FlgN is a bacterial flagellar biosynthesis protein that serves as an export chaperone. The site addressed here was a largely helical surface with many nonpolar side chains, and the starting design was a 65-residue, three-helix minibinder.

Target sequence: MNTQTAVTKHNTAAEKTSMPSGEAFPLPLILDILKRQIAISGGFLAILEAEKEALIRMDVNSLISLTRKKEQELTKIAQLDHSLQEVARRILAWDENSRQRIIKLAELIPFMTREQTLTVKKYRDQLASLREKISSNNLINKSFASATLGYINDAISLICGEITATPLYSSRSLRTKSSSGPALMSREV

Starting binder: MSSSEDPEEIIEKLVAYIEYLLRSLKINDPALQEAIEVLKSKDPKERARSVRKVYYQLPFVLPRR

Structure prediction before any mutation:
């Protein structure tokens, strides 16, 4: 289904990039790329949620595996971004002189019907929402890791001071010195 | 071996976690790395007692009520 549609659009689009008639606009190919990006981005969110749980459990083996999965998914996203740019370049008759500019989906709208525009906009909005959640969750996980390392660093410094008989217990509190300290602030008695 | 209270396993788990955090955050902290190496070279029983105090005070390890 997608293969037949893509082949048809690909052949006509390649020959008619300079003719913006309603013929051969490669909507099925664009939608397929967008759907794949949405699916991979949703999977990336699941990886970030698993990373948070593994950070909480101090599960290093899972964290290493999840890091490798993140790199694999980022590679797939980059490949899909590149494919979408190549399709957009062909539609806009992009030449090598104008070439490094990032083409936005909105620039393709003049080549689409109103119904096609609504469908593409729906997928674009879904993808934008997922990307925003990814950015937010990645920042949360990074902040958690940073706060935890700060706490551990302070605690290790005290332990090393006790071992060398060099006390480090001046007015500094291990938990208050972590600053934002959300991980430390979550402790209850 | 899971959740054993063996002091050496607690230290190994904590060291591996710290090393992961440093790598993931791309932080170069030679002082922390040296402190960890000192801990690894001392009497395991003394090290584990001190490290265990820190380990069980981490908020995500202790049960929440």
């Amino acid at each position: 289904m997608n293969t037949q549609t893509a082949v048809t659009k690909h052949n006509t689009a390649a020959e008619k990039t300079s003719m913006p008639s309603g013929e051969a606009f490669p909507l099925p190919l664009i939608l397929d790329i967008l759907k794949r990006q949405i699916a991979i981005s949703g999977g990336f969110l699941a990886i970030l949620e698993a990373e948070k749980e593994a950070l909480i459990r101090m599960d290093v083996n899972s964290l290493i595996s999840l890091t490798r999965k993140k790199e694999q998914e980022l590679t797939k996203i980059a490949q899909l971004d590149h494919s979408l740019q190549e399709v957009a370049r062909r539609i806009l008759a992009w030449d090598e002189n104008s070439r490094q500019r990032i083409i936005k989906l909105a620039e393709l709208i003049p080549f689409m019907t109103r119904e096609q525009t609504l469908t593409v906009k729906k997928y674009r909005d879904q993808l934008a929402s997922l990307r925003e959640k990814i950015s937010s969750n990645n920042l949360i996980n990074k902040s958690f890791a940073s706060a935890t390392l700060g706490y551990i660093n302070d605690a290790i410094s005290l332990i090393c001071g006790e071992i060398t008989a060099t006390p480090l217990y001046s007015s500094r509190s291990l938990r208050t010195k972590s600053s934002s300290g959300p991980a430390l602030m979550s402790r209850e008695v | 071996m899971s959740s054993s209270e063996d002091p050496e396993e607690i230290i190994e788990k904590l060291v591996a976690y710290i090393e992961y955090l440093l790598r993931s955050l791309k932080i170069n902290d030679p002082a922390l790395q040296e402190a960890i190496e000192v801990l690894k070279s001392k009497d395991p029983k003394e090290r584990a007692r001190s490290v265990r105090k820190v380990y069980y005070q981490l908020p995500f390890v202790l049960p929440r009520r």

All structures and binding effects were computed, and none was tested experimentally. Each variant was compared with the parent sequence, meaning the best design up to that point.

## Variant 1: Y17Q/Y20E

In helix 1, binder Tyr17 hydrogen-bonded to the backbone of target Leu55 and lay against Met58, Val60 and Ile152, among others. Binder Tyr20 touched target Leu63 and hydrogen-bonded to Thr67. Together, the substitutions produced a large loss in predicted binding. No reliable pose emerged, probably because smaller polar groups covered this nonpolar patch poorly.

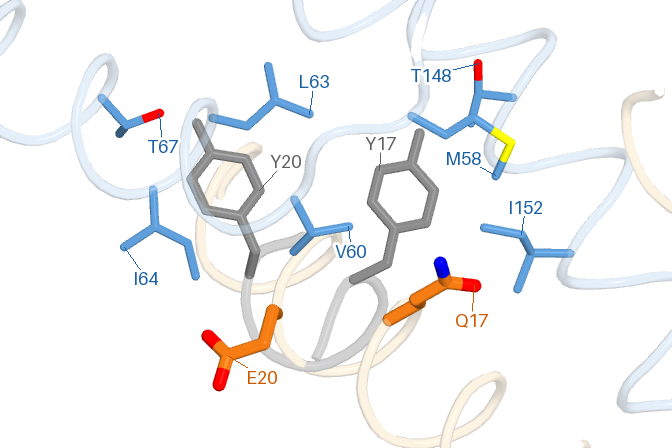
Y17Q/Y20E near target Met58, Val60, Leu63, Thr67 and Ile152, with old side chains gray, new ones orange and target residues blue. Here and below, any dashes link polar atoms that lie close in one sampled model; the text counts only contacts that most of the models share.

## Variant 2: A16V/L39M

Binder Ala16 in helix 1 touched target Val60, and binder Leu39 in helix 2 touched target Ile156. The modeled interface was less stable after these substitutions. Both new residues kept those partners, but the binder shifted and its Val54 left target Ile159. Valine's branched bulk may have fitted poorly, though its effect was not isolated.

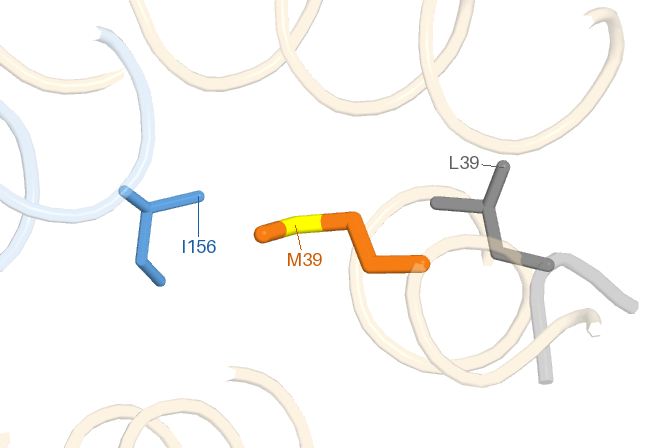
L39M beside target Ile156, with the old binder overlaid on the new pose.

## Variant 3: S24Y/L58I/P59T/P63A

Binder Ser24 in helix 1 and Pro59 and Pro63 in helix 3 had no persistent target contacts, while binder Leu58 touched target Met58. The modeled complex suggested tighter binding, and this variant became the parent sequence.

Binder Tyr24 hydrogen-bonded to target Glu51 and rested against Lys142 and Ala145. In a shifted pose, binder Ile58 met target Leu149 and Asn153, binder Thr59 hydrogen-bonded to that asparagine, and binder Ala63 remained free. Tyrosine's reach and the resettled helix 3 could both have contributed.

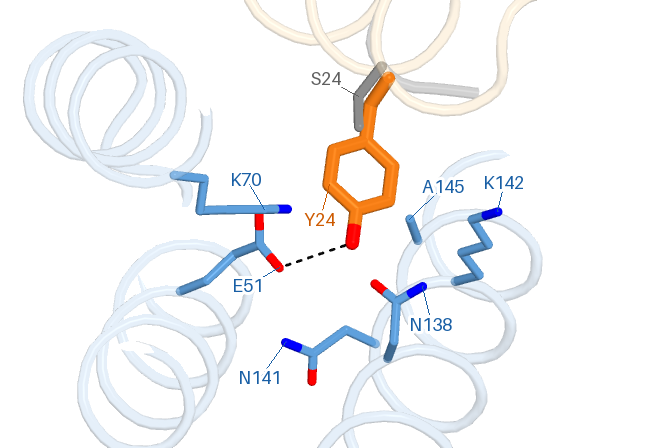
S24Y among target Glu51, Asn141, Lys142 and Ala145.

## Variant 4: L21S/L25Y/R52S/R65L

Binder Leu21 and Leu25 covered the target helix between Ala145 and Leu149. Binder Arg52 touched target Cys160, and the binder's terminal Arg65 grazed target Lys142. This set caused a large drop in predicted binding.

The binder adopted a different pose, in which its Tyr25 hydrogen-bonded to target Glu51 and its Leu65 reached target Phe144. Binder Ser21 retained only target Leu149, and binder Ser52 lost contact. The new interactions apparently could not replace the original packing.

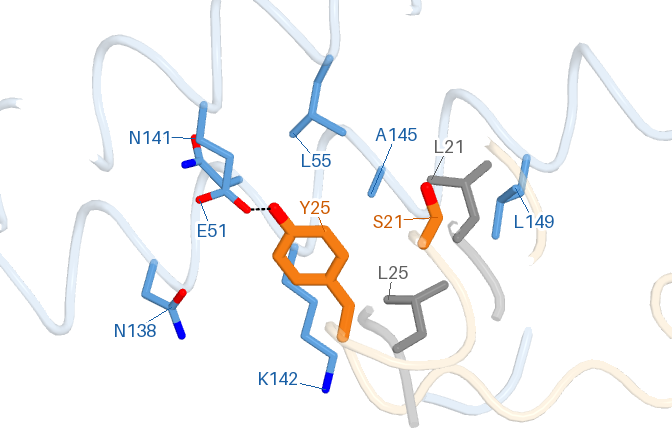
L21S/L25Y near target Glu51, Lys142, Ala145 and Leu149.

## Variant 5: I27Y/Y55L

Binder Ile27, in a loop, brushed target Leu149. Binder Tyr55 in helix 3 lay against target Asn153 and Ser157, with a backbone hydrogen bond to the former. The predicted interface became less stable.

Binder Tyr27 still only brushed Leu149, while binder Leu55 moved to target Met58. Binder Ile58 and Leu62 both left target Leu149, suggesting that the ring at position 55 had helped seat helix 3.

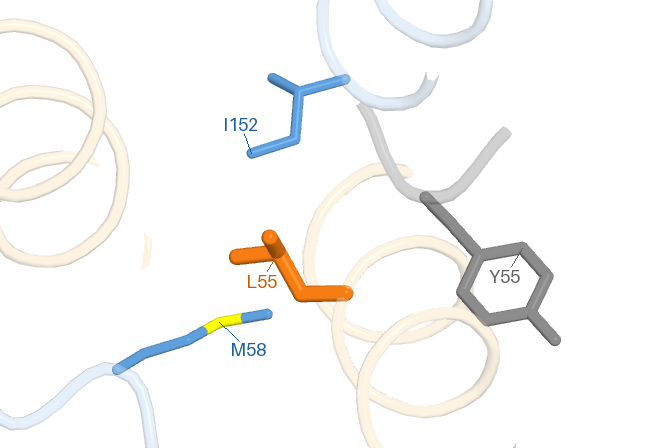
Y55L with target Met58 and Ile152, the old binder superimposed on the new pose.

## Variant 6: Y20F/V51M

Binder Tyr20 touched target Leu63 and Ile64 and hydrogen-bonded to Thr67, while binder Val51 in helix 3 touched target Ile156 and Cys160. The model indicated tighter binding, and both substitutions entered the parent sequence.

Binder Phe20 and Met51 kept the nonpolar partners, and binder Leu25 gained target Lys142. The hydrogen bond to Thr67 thus appeared dispensable. Phenylalanine avoids the cost of burying a hydroxyl, and flexible methionine may have filled its space better.

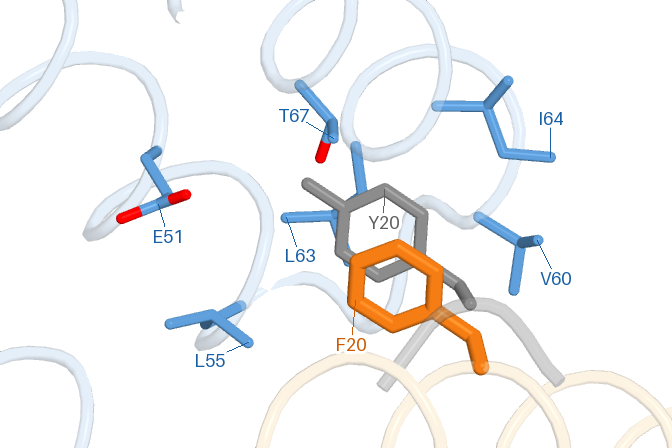
Y20F beside target Leu63, Ile64 and Thr67.

## Variant 7: L21M/L25A

Binder Leu21 contacted target Ala145, Thr148 and Leu149, and binder Leu25 contacted target Lys142, Ala145 and Ser146. Replacing both produced a large loss in computed binding, with no dependable pose. Both replacements were nonpolar, so size and shape probably mattered here as well as hydrophobicity.

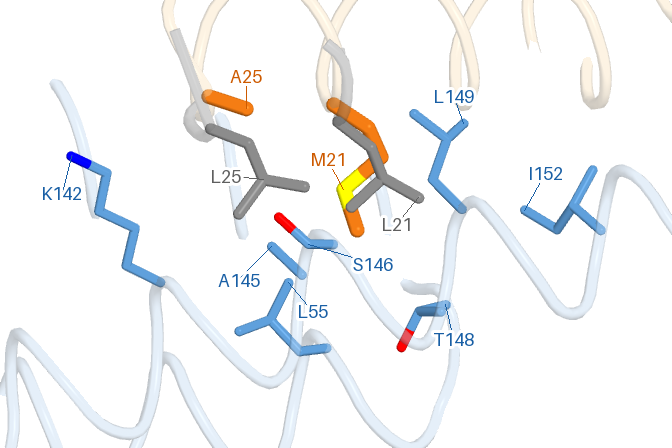
L21M/L25A along target Lys142, Ala145, Ser146, Thr148 and Leu149.

## Variant 8: Y24R/M51H/R52V/V54Q

Binder Tyr24 engaged target Glu51, Lys142 and Ala145. In helix 3, binder Met51 touched target Ile156 and Cys160, binder Arg52 also touched Cys160, and binder Val54 grazed target Asn153 and Ile156. The modeled interface was far less stable.

Binder Arg24 formed a salt bridge with target Glu51 but approached the like-charged Lys70 and lost the ring's other packing. Binder His51 hydrogen-bonded to target Ser157, binder Val52 lost contact, and binder Gln54 remained marginal. The pose shifted, breaking binder Thr59's bond to target Asn153. The added polar contacts seemingly did not repay these losses.

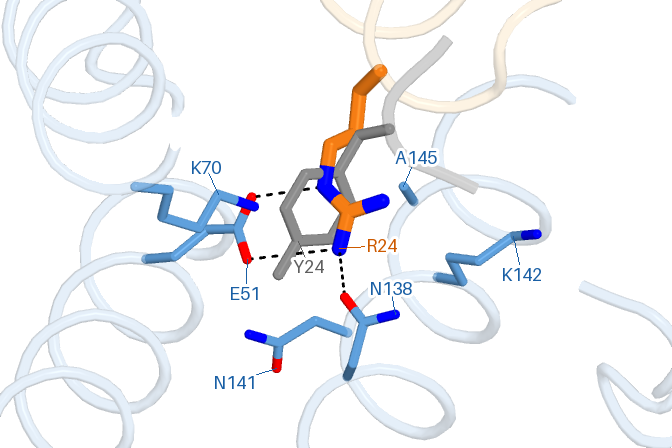
Y24R near target Glu51, Lys70, Asn138 and Lys142.

## Variant 9: V54T/Y56M

In helix 3, binder Val54 lightly touched target Asn153 and Ile156, and binder Tyr56 had no lasting partner. The model pointed to looser binding.

Binder Thr54 reached target Ile159, while binder Met56 stayed free. The accompanying shift separated binder Phe20, Leu21 and Met51 from target Ile64, Thr148 and Ile156, respectively, which may have outweighed the contacts gained elsewhere.

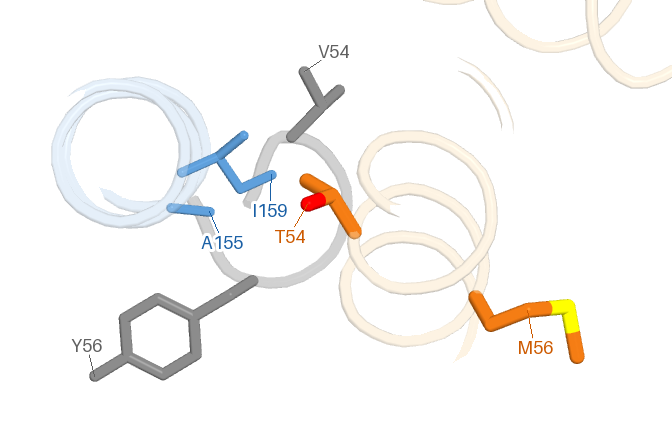
V54T/Y56M with target Ala155 and Ile159, the old binder overlaid on the new pose.

## Variant 10: L14R/A48N

Binder Leu14 in helix 1 skimmed target Ile152 and Ile159, and binder Ala48 in helix 3 skimmed target Ile163. The pair reduced predicted binding. Binder Arg14 remained peripheral, while binder Asn48 settled against Ile163. Charged and polar groups were probably poor neighbors for these isoleucines.

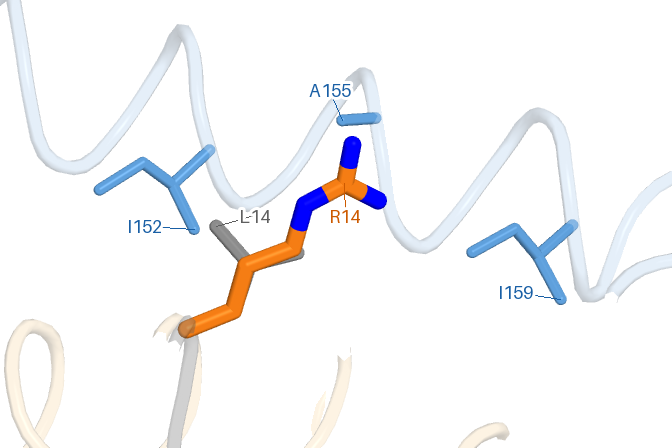
L14R near target Ile152, Ala155 and Ile159.

## Variant 11: V54A/R65E

Binder Val54 made only glancing contact with target Asn153 and Ile156, and binder Arg65 had no consistent partner. The computed interface was much less stable.

Neither new residue held a target contact, and the binder shifted, again losing its Phe20 and Leu21 contacts with target Ile64 and Thr148. Valine may have supported the binder's own packing, but the contacts did not explain so large an effect.

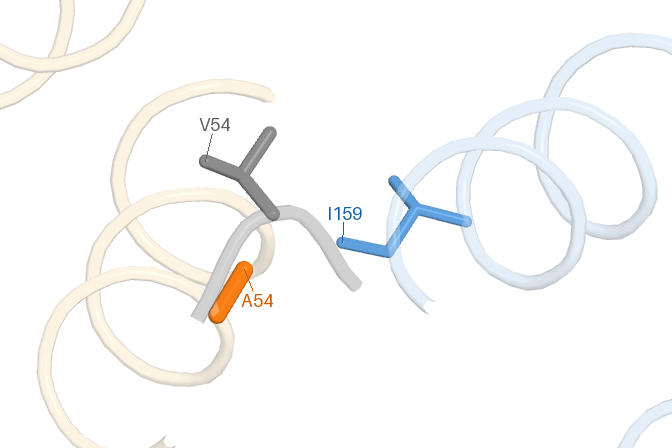
V54A near target Ile159, with the old binder superimposed on the new pose.

## Variant 12: I10A/E19N

Neither binder Ile10 nor Glu19, both in helix 1, steadily contacted the target. The modeled complex suggested tighter binding, and the pair was carried into the parent sequence.

The replacements also stayed clear of the target, while binder Leu21 lost target Thr148 and binder Met51 lost target Ile156. The contacts left this gain unexplained.

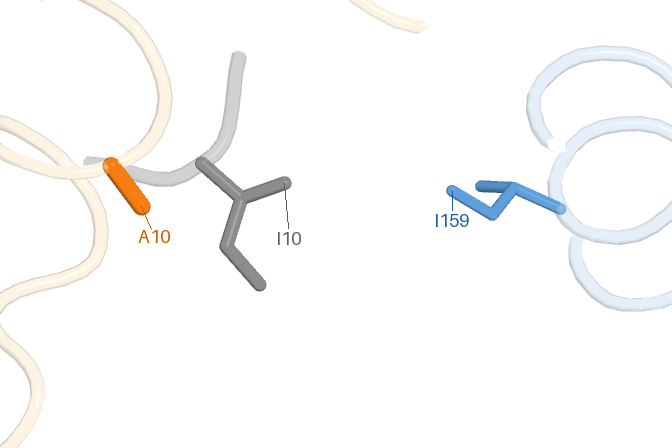
I10A shown with target Ile159.

## Variant 13: S3A/L39M

Binder Ser3, near the N terminus, and Leu39 in helix 2 had no stable target contacts. Substituting them produced essentially no change in predicted binding, and the parent sequence was retained. Binder Ala3 stayed free and binder Met39 only grazed target Ile156, consistent with peripheral positions.

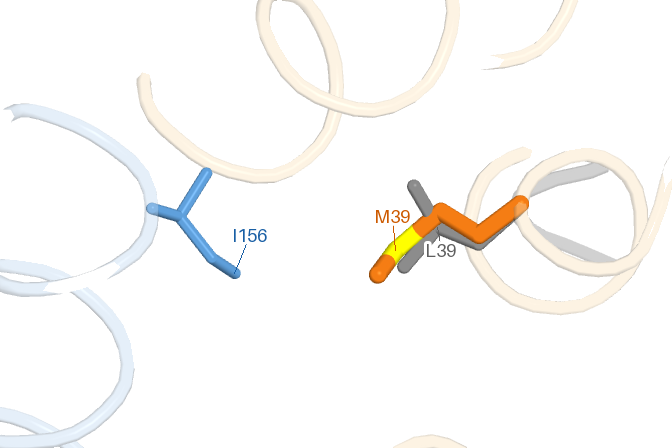
L39M near target Ile156.

## Variant 14: F20Y/Y24R/I27R/R65M

Binder Phe20 touched target Leu63, and binder Tyr24 hydrogen-bonded to target Glu51 while contacting Asn141, Lys142 and Ala145. Binder Ile27 brushed target Leu149, and binder Arg65 lay near the like-charged target Lys142. The predicted interface was far less stable.

No trustworthy pose was obtained. Tyr20 had been tolerated in earlier binders, whereas Y24R had already accompanied a large loss, making it a plausible but unisolated cause.

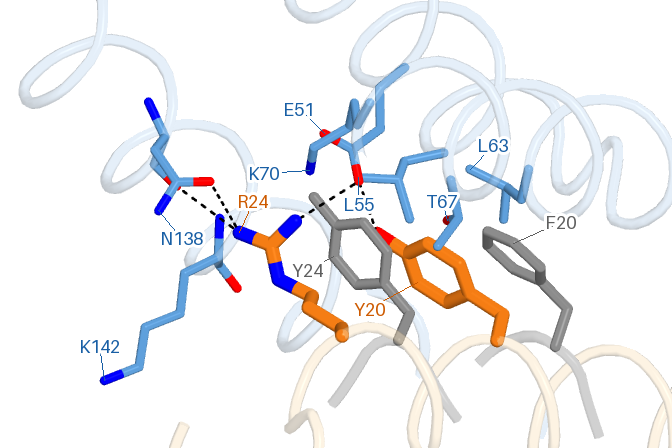
F20Y/Y24R near target Glu51, Leu63, Thr67, Lys70 and Lys142.

## Variant 15: L39M/E46V

Binder Leu39 and Glu46, in helices 2 and 3, lacked regular target contacts. The model suggested about the same binding, so neither substitution was kept. Binder Met39 again skimmed target Ile156, and binder Val46 made no lasting contact. L39M's apparent neutrality here hinted that A16V had driven the loss in variant 2, although the parent sequence differed.

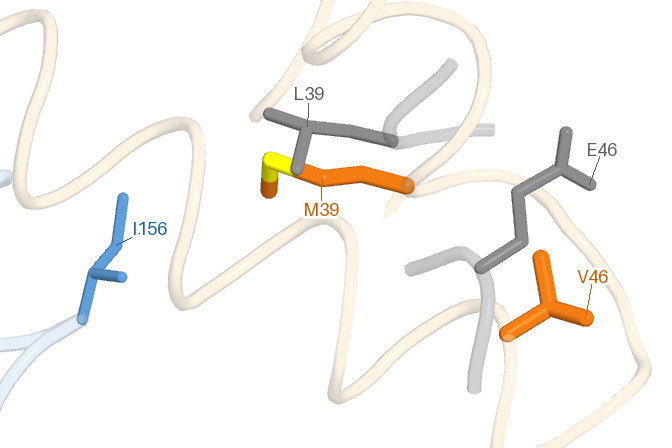
L39M/E46V shown with target Ile156.

## Final design and target preferences

Variant 12 was the best overall, combining I10A/E19N/Y20F/S24Y/V51M/L58I/P59T/P63A. Its interface was modeled with confidence, and its predicted binding far exceeded that of the starting design.

Final binder: MSSSEDPEEAIEKLVAYINFLLRYLKINDPALQEAIEVLKSKDPKERARSMRKVYYQITFVLARR

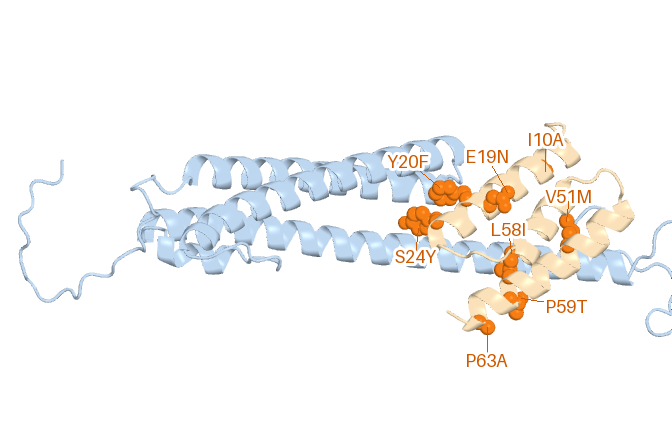
The final complex, with the target pale blue, the binder pale orange and side chains that differ from the start as orange spheres.

The predictions favored an aromatic and leucine-rich face on binder helix 1. Tyr17 spanned target Met58, Val60 and Ile152 while bonding to the Leu55 backbone, and binder Ile18 also met Ile152. Binder Phe20 covered target Leu63, binder Leu21 and Leu25 fitted around target Ala145, and binder Tyr24 combined ring packing with a hydrogen bond to target Glu51.

On binder helix 3, they favored nonpolar Ala48 and Met51 near target Ile163 and Ile159, and Ile58 and Leu62 against target Leu149. Binder Tyr55 and Thr59 supplied hydrogen bonds to target Asn153.

Most substitutions were tested only in combination, so individual preferences remained inferences. With that limit, the models argued against replacing binder Leu21, Leu25, Val54 or Tyr55, placing arginine at binder position 24, or setting charged and strongly polar side chains against the target's nonpolar patches.